Engineer: The target is the zinc finger DksA/TraR C4-type domain-containing protein from Campylobacterota: MTKEEKETIRKKIEEDIETLKEQISTLEEKVKPISPDCSLGRLTRLEAMGEQHVNNKILDESKVRLTRLQNALLRIDKPMFGICIECEEEIGTGRMSVRPESVRCVECANNAQGV

The starting minibinder is: SLKMRKLRRIMKVYRRYKKFLNDNKEVDEIPKRVYQIVKDLLKYVAEGDDKKIREALDEAKKYAKIDEEAKFTHDVLMRKLYGQ

Modelled complex:
């Protein structure tokens, strides 16, 4: 990883962190409890509860990604940044440019159901 | 041979620390100490000196207790030397 590639990745991390903080704030408003005194019909309330469930899942996933990005920012200036935690080979620069919070290479991530 | 496999695996860690120190003029003491430990570890593995290998890993473990990057590096070294 070149010095220029590292600085590009740093800027991406910082931008994604700020974007996620804003998205998390918005999602936290959308997951407010549904009023039990709502005058809407039963089916309309069920639809709203389903949307709340989806938004809660997205919120949880966003918080996990935010933590991973913050950890990546702490590690970007460390010697072992960009090494897969499972196979200990370099994570491809292409993957790091798109998902800089990655701790696994593409192959290990596919086997482990995740990033 | 098993010794040569260990040397190649440790060489990857050594090259990363060497590059990091070369690319950065202001480096904290812990990365400098870990670099020296990894450099010495290459020598001890080549000599087959198991006592010195263990002593070097114990020294690295001391830094691993107070620094997350040193902890990651120590875990990698243990896996490359003794893991599958």
């Amino acid at each position: 990883m070149t010095k220029e590639e590292k600085e590009t990745i740093r800027k991406k991390i910082e931008e994604d962190i700020e974007t996620l903080k804003e998205q998390i704030s918005t999602l936290e408003e959308k997951v407010k409890p549904i009023s039990p005194d709502c005058s809407l019909g039963r089916l309309t309330r069920l639809e709203a509860m389903g949307e709340q469930h989806v938004n809660n899942k997205i919120l949880d996933e966003s918080k996990v990604r935010l933590t991973r990005l913050q950890n990546a920012l702490l590690r970007i200036d460390k010697p072992m940044f960009g090494i897969c935690i499972e196979c200990e080979e370099e994570i491809g620069t292409g993957r790091m440019s798109v998902r800089p919070e990655s701790v696994r290479c593409v192959e290990c991530a596919n086997n482990a159901q995740g990033v | 041979s098993l010794k040569m496999r260990k040397l190649r695996r440790i060489m990857k860690v050594y090259r990363r620390y060497k590059k990091f120190l070369n690319d950065n003029k202001e480096v904290d003491e812990i990365p400098k100490r870990v670099y020296q430990i990894v450099k010495d570890l290459l020598k001890y593995v080549a000599e087959g000196d198991d006592k010195k290998i263990r002593e070097a890993l114990d020294e690295a473990k001391k830094y691993a207790k107070i620094d997350e990057e040193a902890k990651f590096t120590h875990d990698v070294l243990m896996r490359k030397l003794y893991g599958q």

Analyst: Every structure and change in binding described here is predicted, not measured.

Engineer: The first trial is E69R, in binder helix 4. What does it do?

Analyst: The starting design has no reliable placement on the target, so E69's contacts are unknown. Predicted binding is weaker with arginine. That variant can't be placed either, leaving the cause open, and the start remains the incumbent.

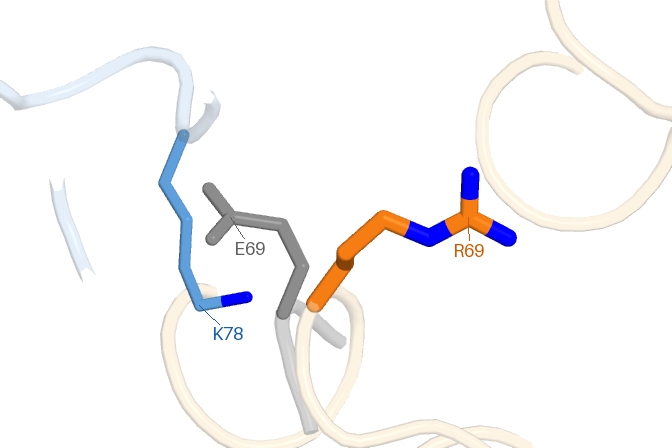
E69R near target K78, with the old binder overlaid on the new pose, the old side chain gray, the new one orange and target residues blue. Only one of the repeated predictions is pictured each time, with dashes for its possible hydrogen bonds; the discussion ignores those that don't recur across predictions.

Engineer: And E69Y, at the same unmapped position?

Analyst: Predicted affinity is lower, and the placement stays uncertain. Both replacements remove a negative charge, which may matter here.

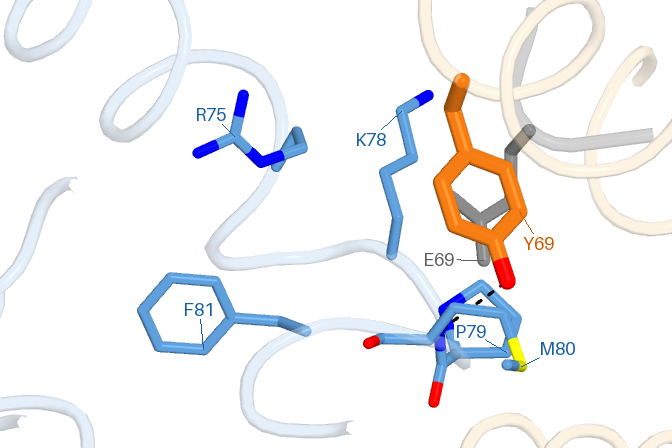
E69Y with target R75, K78, P79, M80 and F81.

Engineer: What about D23E in helix 1, where the aspartate's contacts are also unknown?

Analyst: It is predicted to boost binding and becomes the incumbent. The complex can now be modelled reliably, yet E23 makes no lasting contact with the target. The effect may be indirect, since glutamate generally suits a helix better than aspartate.

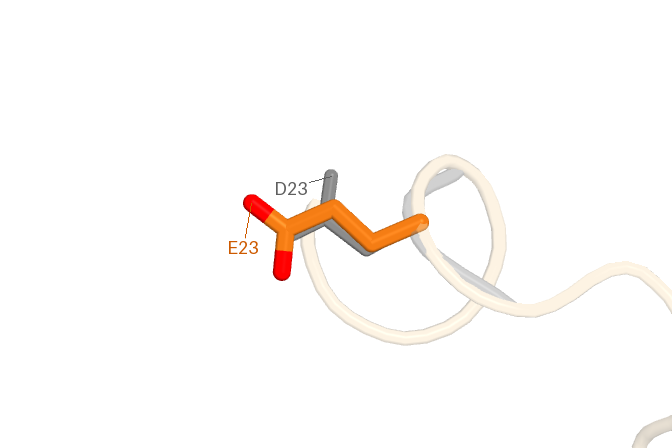
D23E, with the old binder overlaid on the new pose and no target residue close enough to draw.

Engineer: In this incumbent, E68 in helix 4 hydrogen-bonds to target N71 and rests against it and R75. How does E68S fare?

Analyst: Predicted binding is much weaker, with no dependable docking. Serine is probably too short to reach those partners.

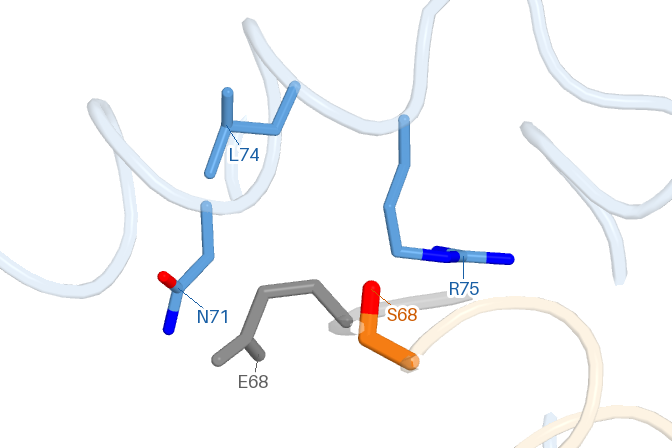
E68S with target N71, L74 and R75.

Engineer: Next come R16K and Y17W together, in helix 1. Binder R16 touches target M80 and I83, while binder Y17 lies against target P79 and M80.

Analyst: The pair is predicted to be very damaging, and the binder's position becomes uncertain. Tryptophan may crowd the target loop, but neither mutation is tested alone.

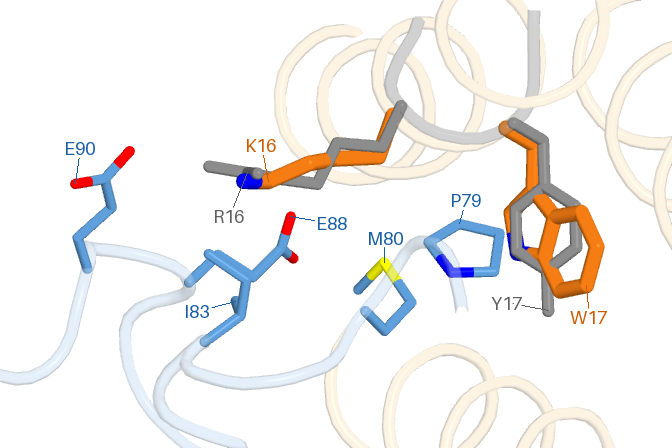
R16K and Y17W overlaid on the earlier design's pose, near target P79, M80 and I83.

Engineer: Can E68N stand in for the glutamate against target N71 and R75?

Analyst: It is expected to be a far weaker binder, and no clear interface emerges. Asparagine can form hydrogen bonds, but perhaps lacks the necessary reach or charge.

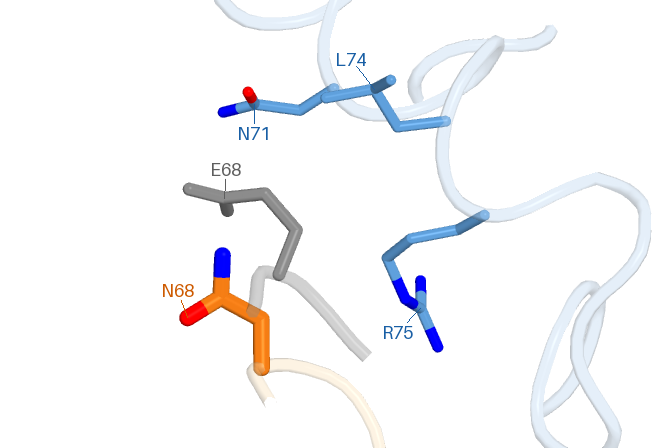
E68N beside target N71, L74 and R75.

Engineer: What about R16W with E68Q? The arginine meets target M80 and I83, and the glutamate meets target N71 and R75.

Analyst: Predicted affinity is much lower, without a trustworthy placement. Glutamine keeps glutamate's length but loses its charge, which could matter near target R75, though the tryptophan may also be responsible.

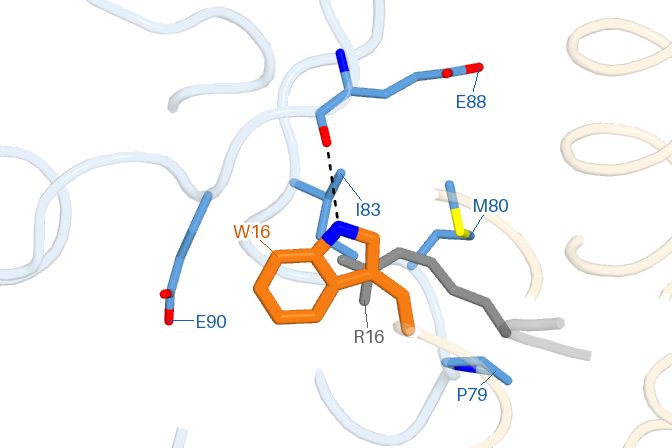
R16W among target P79, M80, I83, E88 and E90.

Engineer: Y17V alone replaces the ring lying against target P79 and M80. What follows?

Analyst: It is predicted to diminish binding sharply, leaving the docking unresolved. A short, branched valine probably can't cover those nonpolar side chains as tyrosine does.

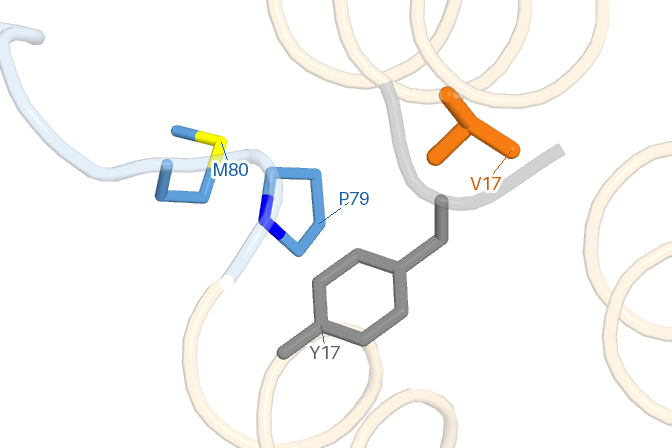
Y17V facing target P79 and M80.

Engineer: One helical turn away, binder V13 touches target M80. How about V13L?

Analyst: Predicted binding is far weaker, and the new contacts can't be assigned. Leucine is also hydrophobic, so its greater size or different shape is the likely problem.

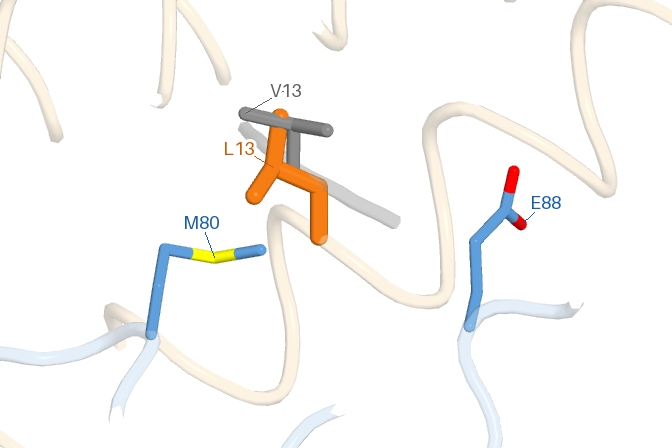
V13L near target M80 and E88.

Engineer: E69Y returns, now alongside D23E. Here binder E69 forms a salt bridge with target R75, lies against K78, P79 and M80, and hydrogen-bonds to M80's backbone.

Analyst: The mutation is predicted to be severely damaging, and the binder loses its defined position. Tyrosine can't form that salt bridge and may fit poorly against the loop. The incumbent still carries only D23E.

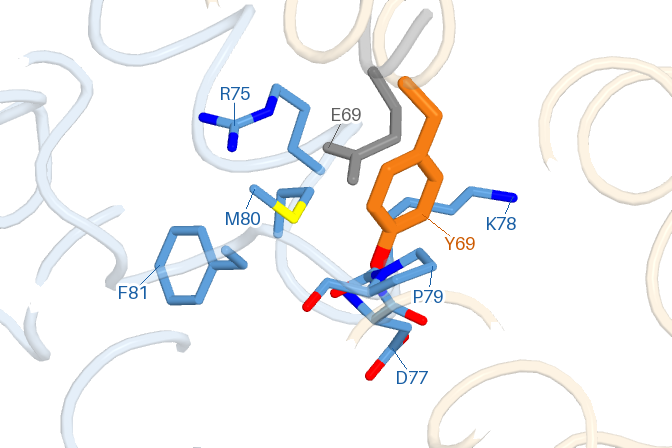
E69Y overlaid on the earlier design's pose, near target R75, K78, P79 and M80.

Engineer: Binder P31, in helix 2, has no consistent contact with the target. What does P31T do?

Analyst: Predicted binding is much stronger, so P31T joins D23E in the incumbent. T31 now touches target P79, and binder F20 gains contact with target D77. Removing the rigid proline may let this region settle closer to the target loop.

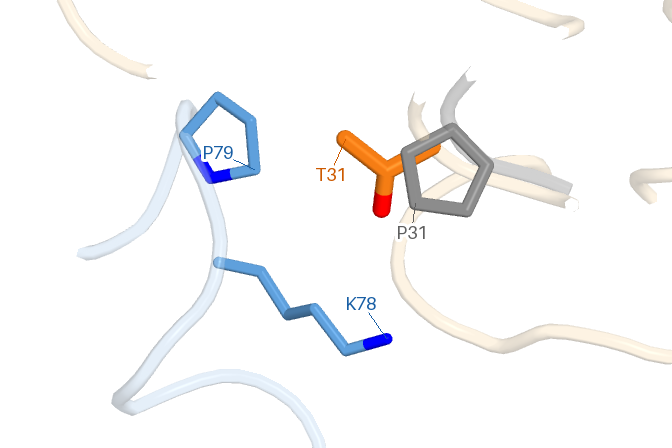
P31T beside target K78 and P79.

Engineer: Binder R54, in helix 3, also lacks a regular partner on the target. And R54K?

Analyst: It is predicted to be tolerated, with binding about the same, and isn't kept. Lysine preserves the charge and likewise stays off the target, which probably explains the result. Elsewhere, binder V13 regains contact with target M80, to no evident benefit.

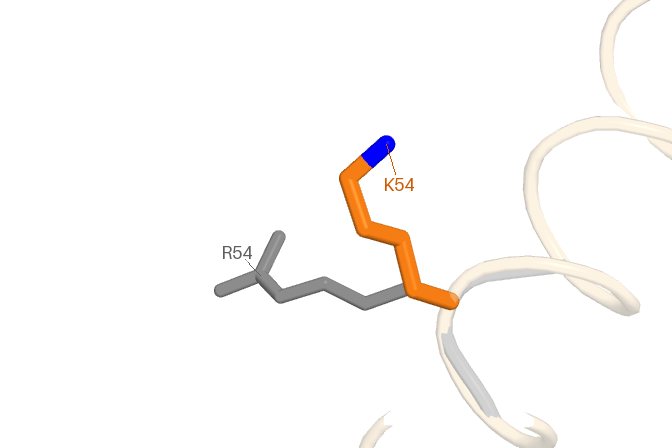
R54K, with no target residue near enough to draw.

Engineer: Now F20V with F72N. F20, in binder helix 1, covers target D77, K78 and P79. F72, in binder helix 4, sits against target R75, M80, I85 and V103.

Analyst: This variant is expected to be a much weaker binder, with no reliable docking. Losing both rings probably strips away nonpolar packing, although their shares can't be separated.

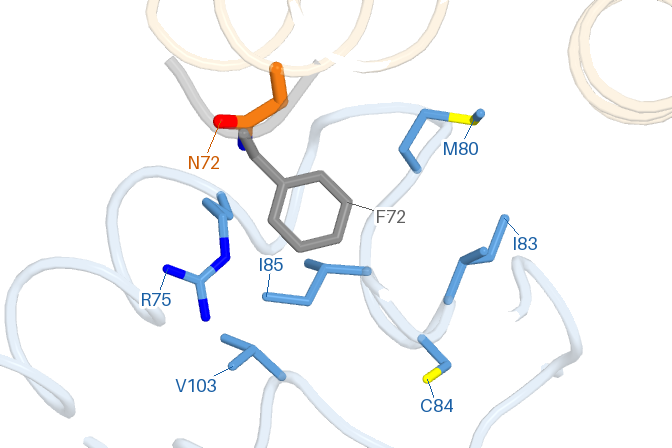
F72N among target R75, M80, I85 and V103.

Engineer: What if F72W puts a different ring against target R75, M80, I85 and V103?

Analyst: Predicted affinity is far lower. Tryptophan retains those partners except V103. Binder T31 gains a hydrogen bond to target K78, but binder R79 loses its salt bridge with target E86. The larger ring may fit poorly and shift helix 4.

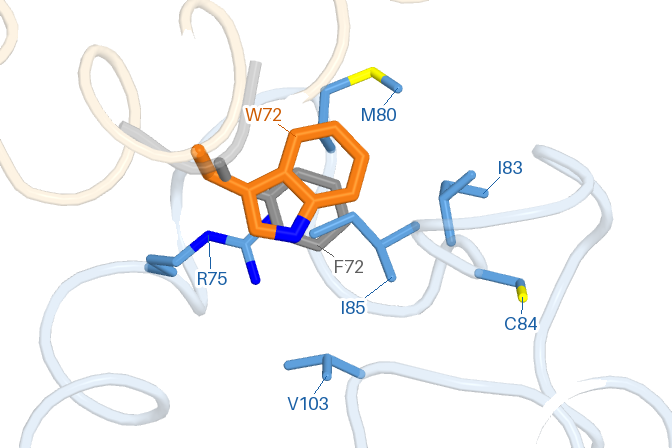
F72W with target R75, M80, I85 and V103.

Engineer: And F72D, replacing the phenylalanine on that same patch?

Analyst: It is predicted to diminish binding greatly, and the interface becomes uncertain. Despite target R75, the patch is mostly hydrophobic, so a small charged group is probably costly to bury there.

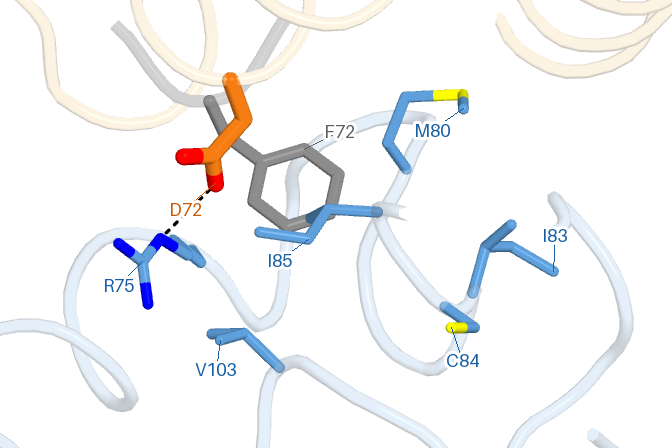
F72D near target R75, M80, I85 and V103.

Engineer: Further along helix 4, binder V76 touches target I85 and E88. What comes of V76M?

Analyst: Predicted affinity is essentially unchanged, so valine stays. Methionine keeps both partners and reaches target M80, as does binder V13. Binder R9 gains a salt bridge with target E88 and a hydrogen bond to target E86's backbone, while binder K80 loses its own bond to that backbone. The gains and costs may cancel.

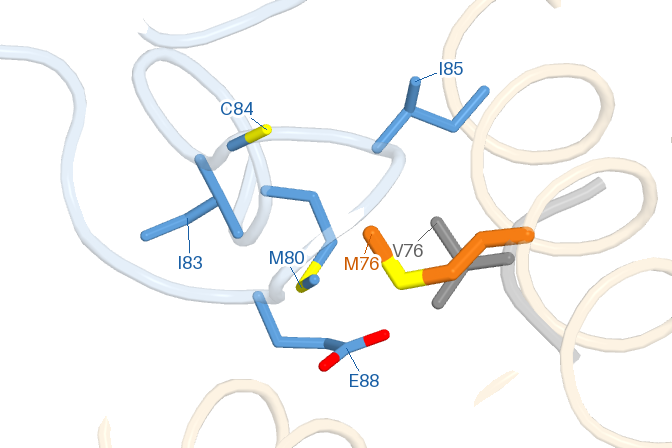
V76M beside target M80, I85 and E88.

Engineer: E68D shortens the side chain that hydrogen-bonds to target N71 and leans on target R75, while keeping its charge. What happens?

Analyst: Predicted binding is much weaker, with no settled placement. Charge alone seems insufficient. Together with serine and asparagine, this suggests that glutamate's reach matters.

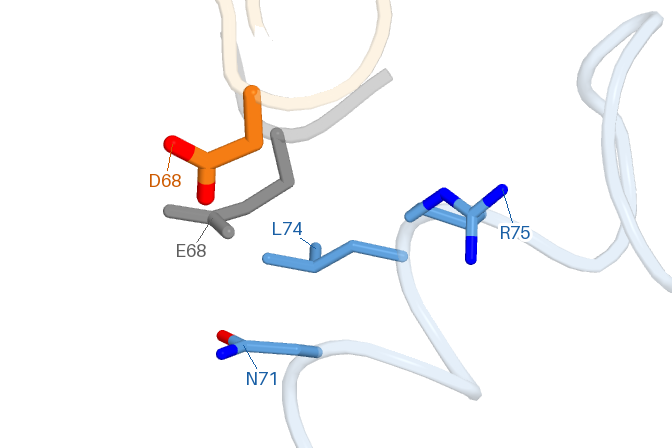
E68D facing target N71, L74 and R75.

Engineer: Binder R79, in helix 4, touches target I85 and forms a salt bridge with target E86, but sits near the target's positively charged R104. How does R79E do?

Analyst: It is expected to be a weaker binder and is dropped. The glutamate holds no persistent target contact. Losing the attraction to E86 and the packing against I85 apparently outweighs any relief near R104.

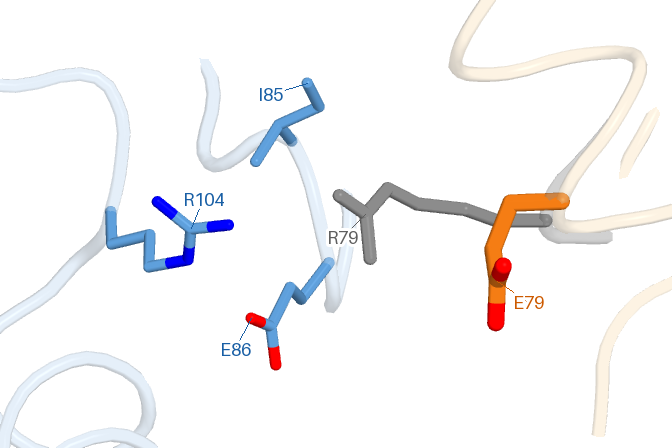
R79E with target I85, E86 and R104.

Engineer: What about R16Y with K80I? Binder R16 now touches target M80 and I83, hydrogen-bonds to P79's backbone and forms a salt bridge with E90. Binder K80, in helix 4, hydrogen-bonds to target E86's backbone and lies against E88, forming a salt bridge with it.

Analyst: The pair is predicted to be advantageous and enters the incumbent. Y16 still meets target M80 and I83 and hydrogen-bonds to target E88's backbone, while I80 rests against that same glutamate. Both old salt bridges go, but binder R9 gains one with target E88, plus a hydrogen bond to target E86's backbone, and binder V13 touches target M80. Better packing may be the reason, though neither mutation can be credited alone.

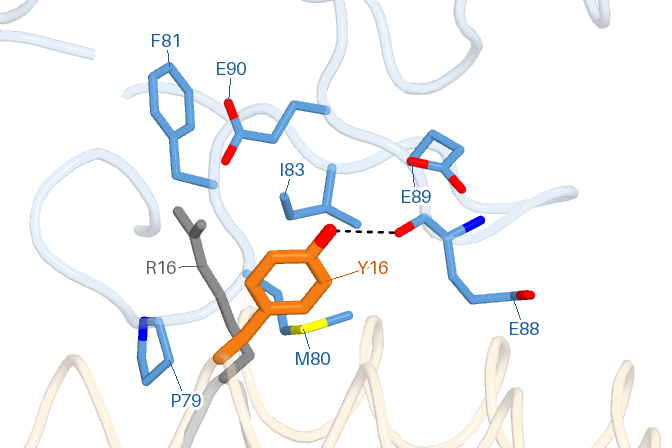
R16Y among target P79, M80, I83, E88 and E90.

Engineer: Which design ranks highest overall?

Analyst: The one carrying R16Y, D23E, P31T and K80I, whose predicted binding is far stronger than the start's: SLKMRKLRRIMKVYRYYKKFLNENKEVDEITKRVYQIVKDLLKYVAEGDDKKIREALDEAKKYAKIDEEAKFTHDVLMRILYGQ

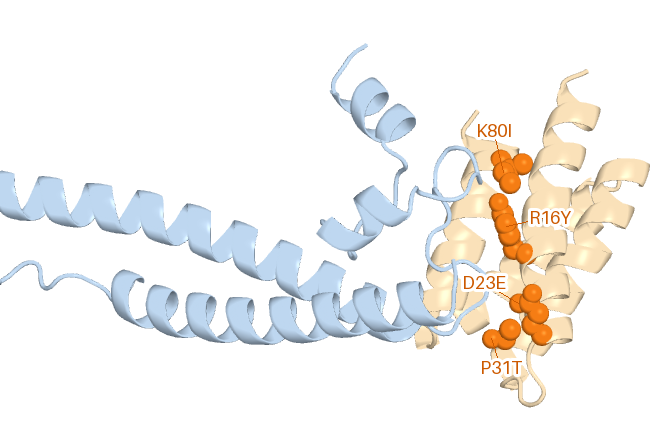
The whole final complex, with the target pale blue, the binder pale orange and side chains that differ from the start as orange spheres.

Engineer: So what does this target want from a binder?

Analyst: The predictions favor closely fitted nonpolar side chains over target P79, M80, I83, I85 and V103. Binder helix 1 supplies valine at 13, tyrosines at 16 and 17, and phenylalanine at 20, though the evidence for 16 and 20 comes from paired mutations. Helix 4 supplies phenylalanine at 72 and valine or methionine at 76, with isoleucine at 80 against target E88. Threonine is favored over proline at binder position 31, and glutamate over aspartate at 23, outside the interface.

Polar contacts surround that patch. The predictions favor binder glutamates at 68 and 69 for target N71, R75 and the M80 backbone. They also favor arginine over glutamate at binder position 79, although its salt bridge is absent from the final model. Binder R9, K12 and D28 pair with target E88, E89 and K78 respectively, but no trial tests them.

On the binder, the predictions argue against shortening E68, giving up the charge at 69 or reversing it at 79, putting valine at 17, and making 72 small and polar. Extra bulk calls for care too: it is tolerated at 76, but leucine at 13 and tryptophan at 72 are each predicted to weaken binding greatly.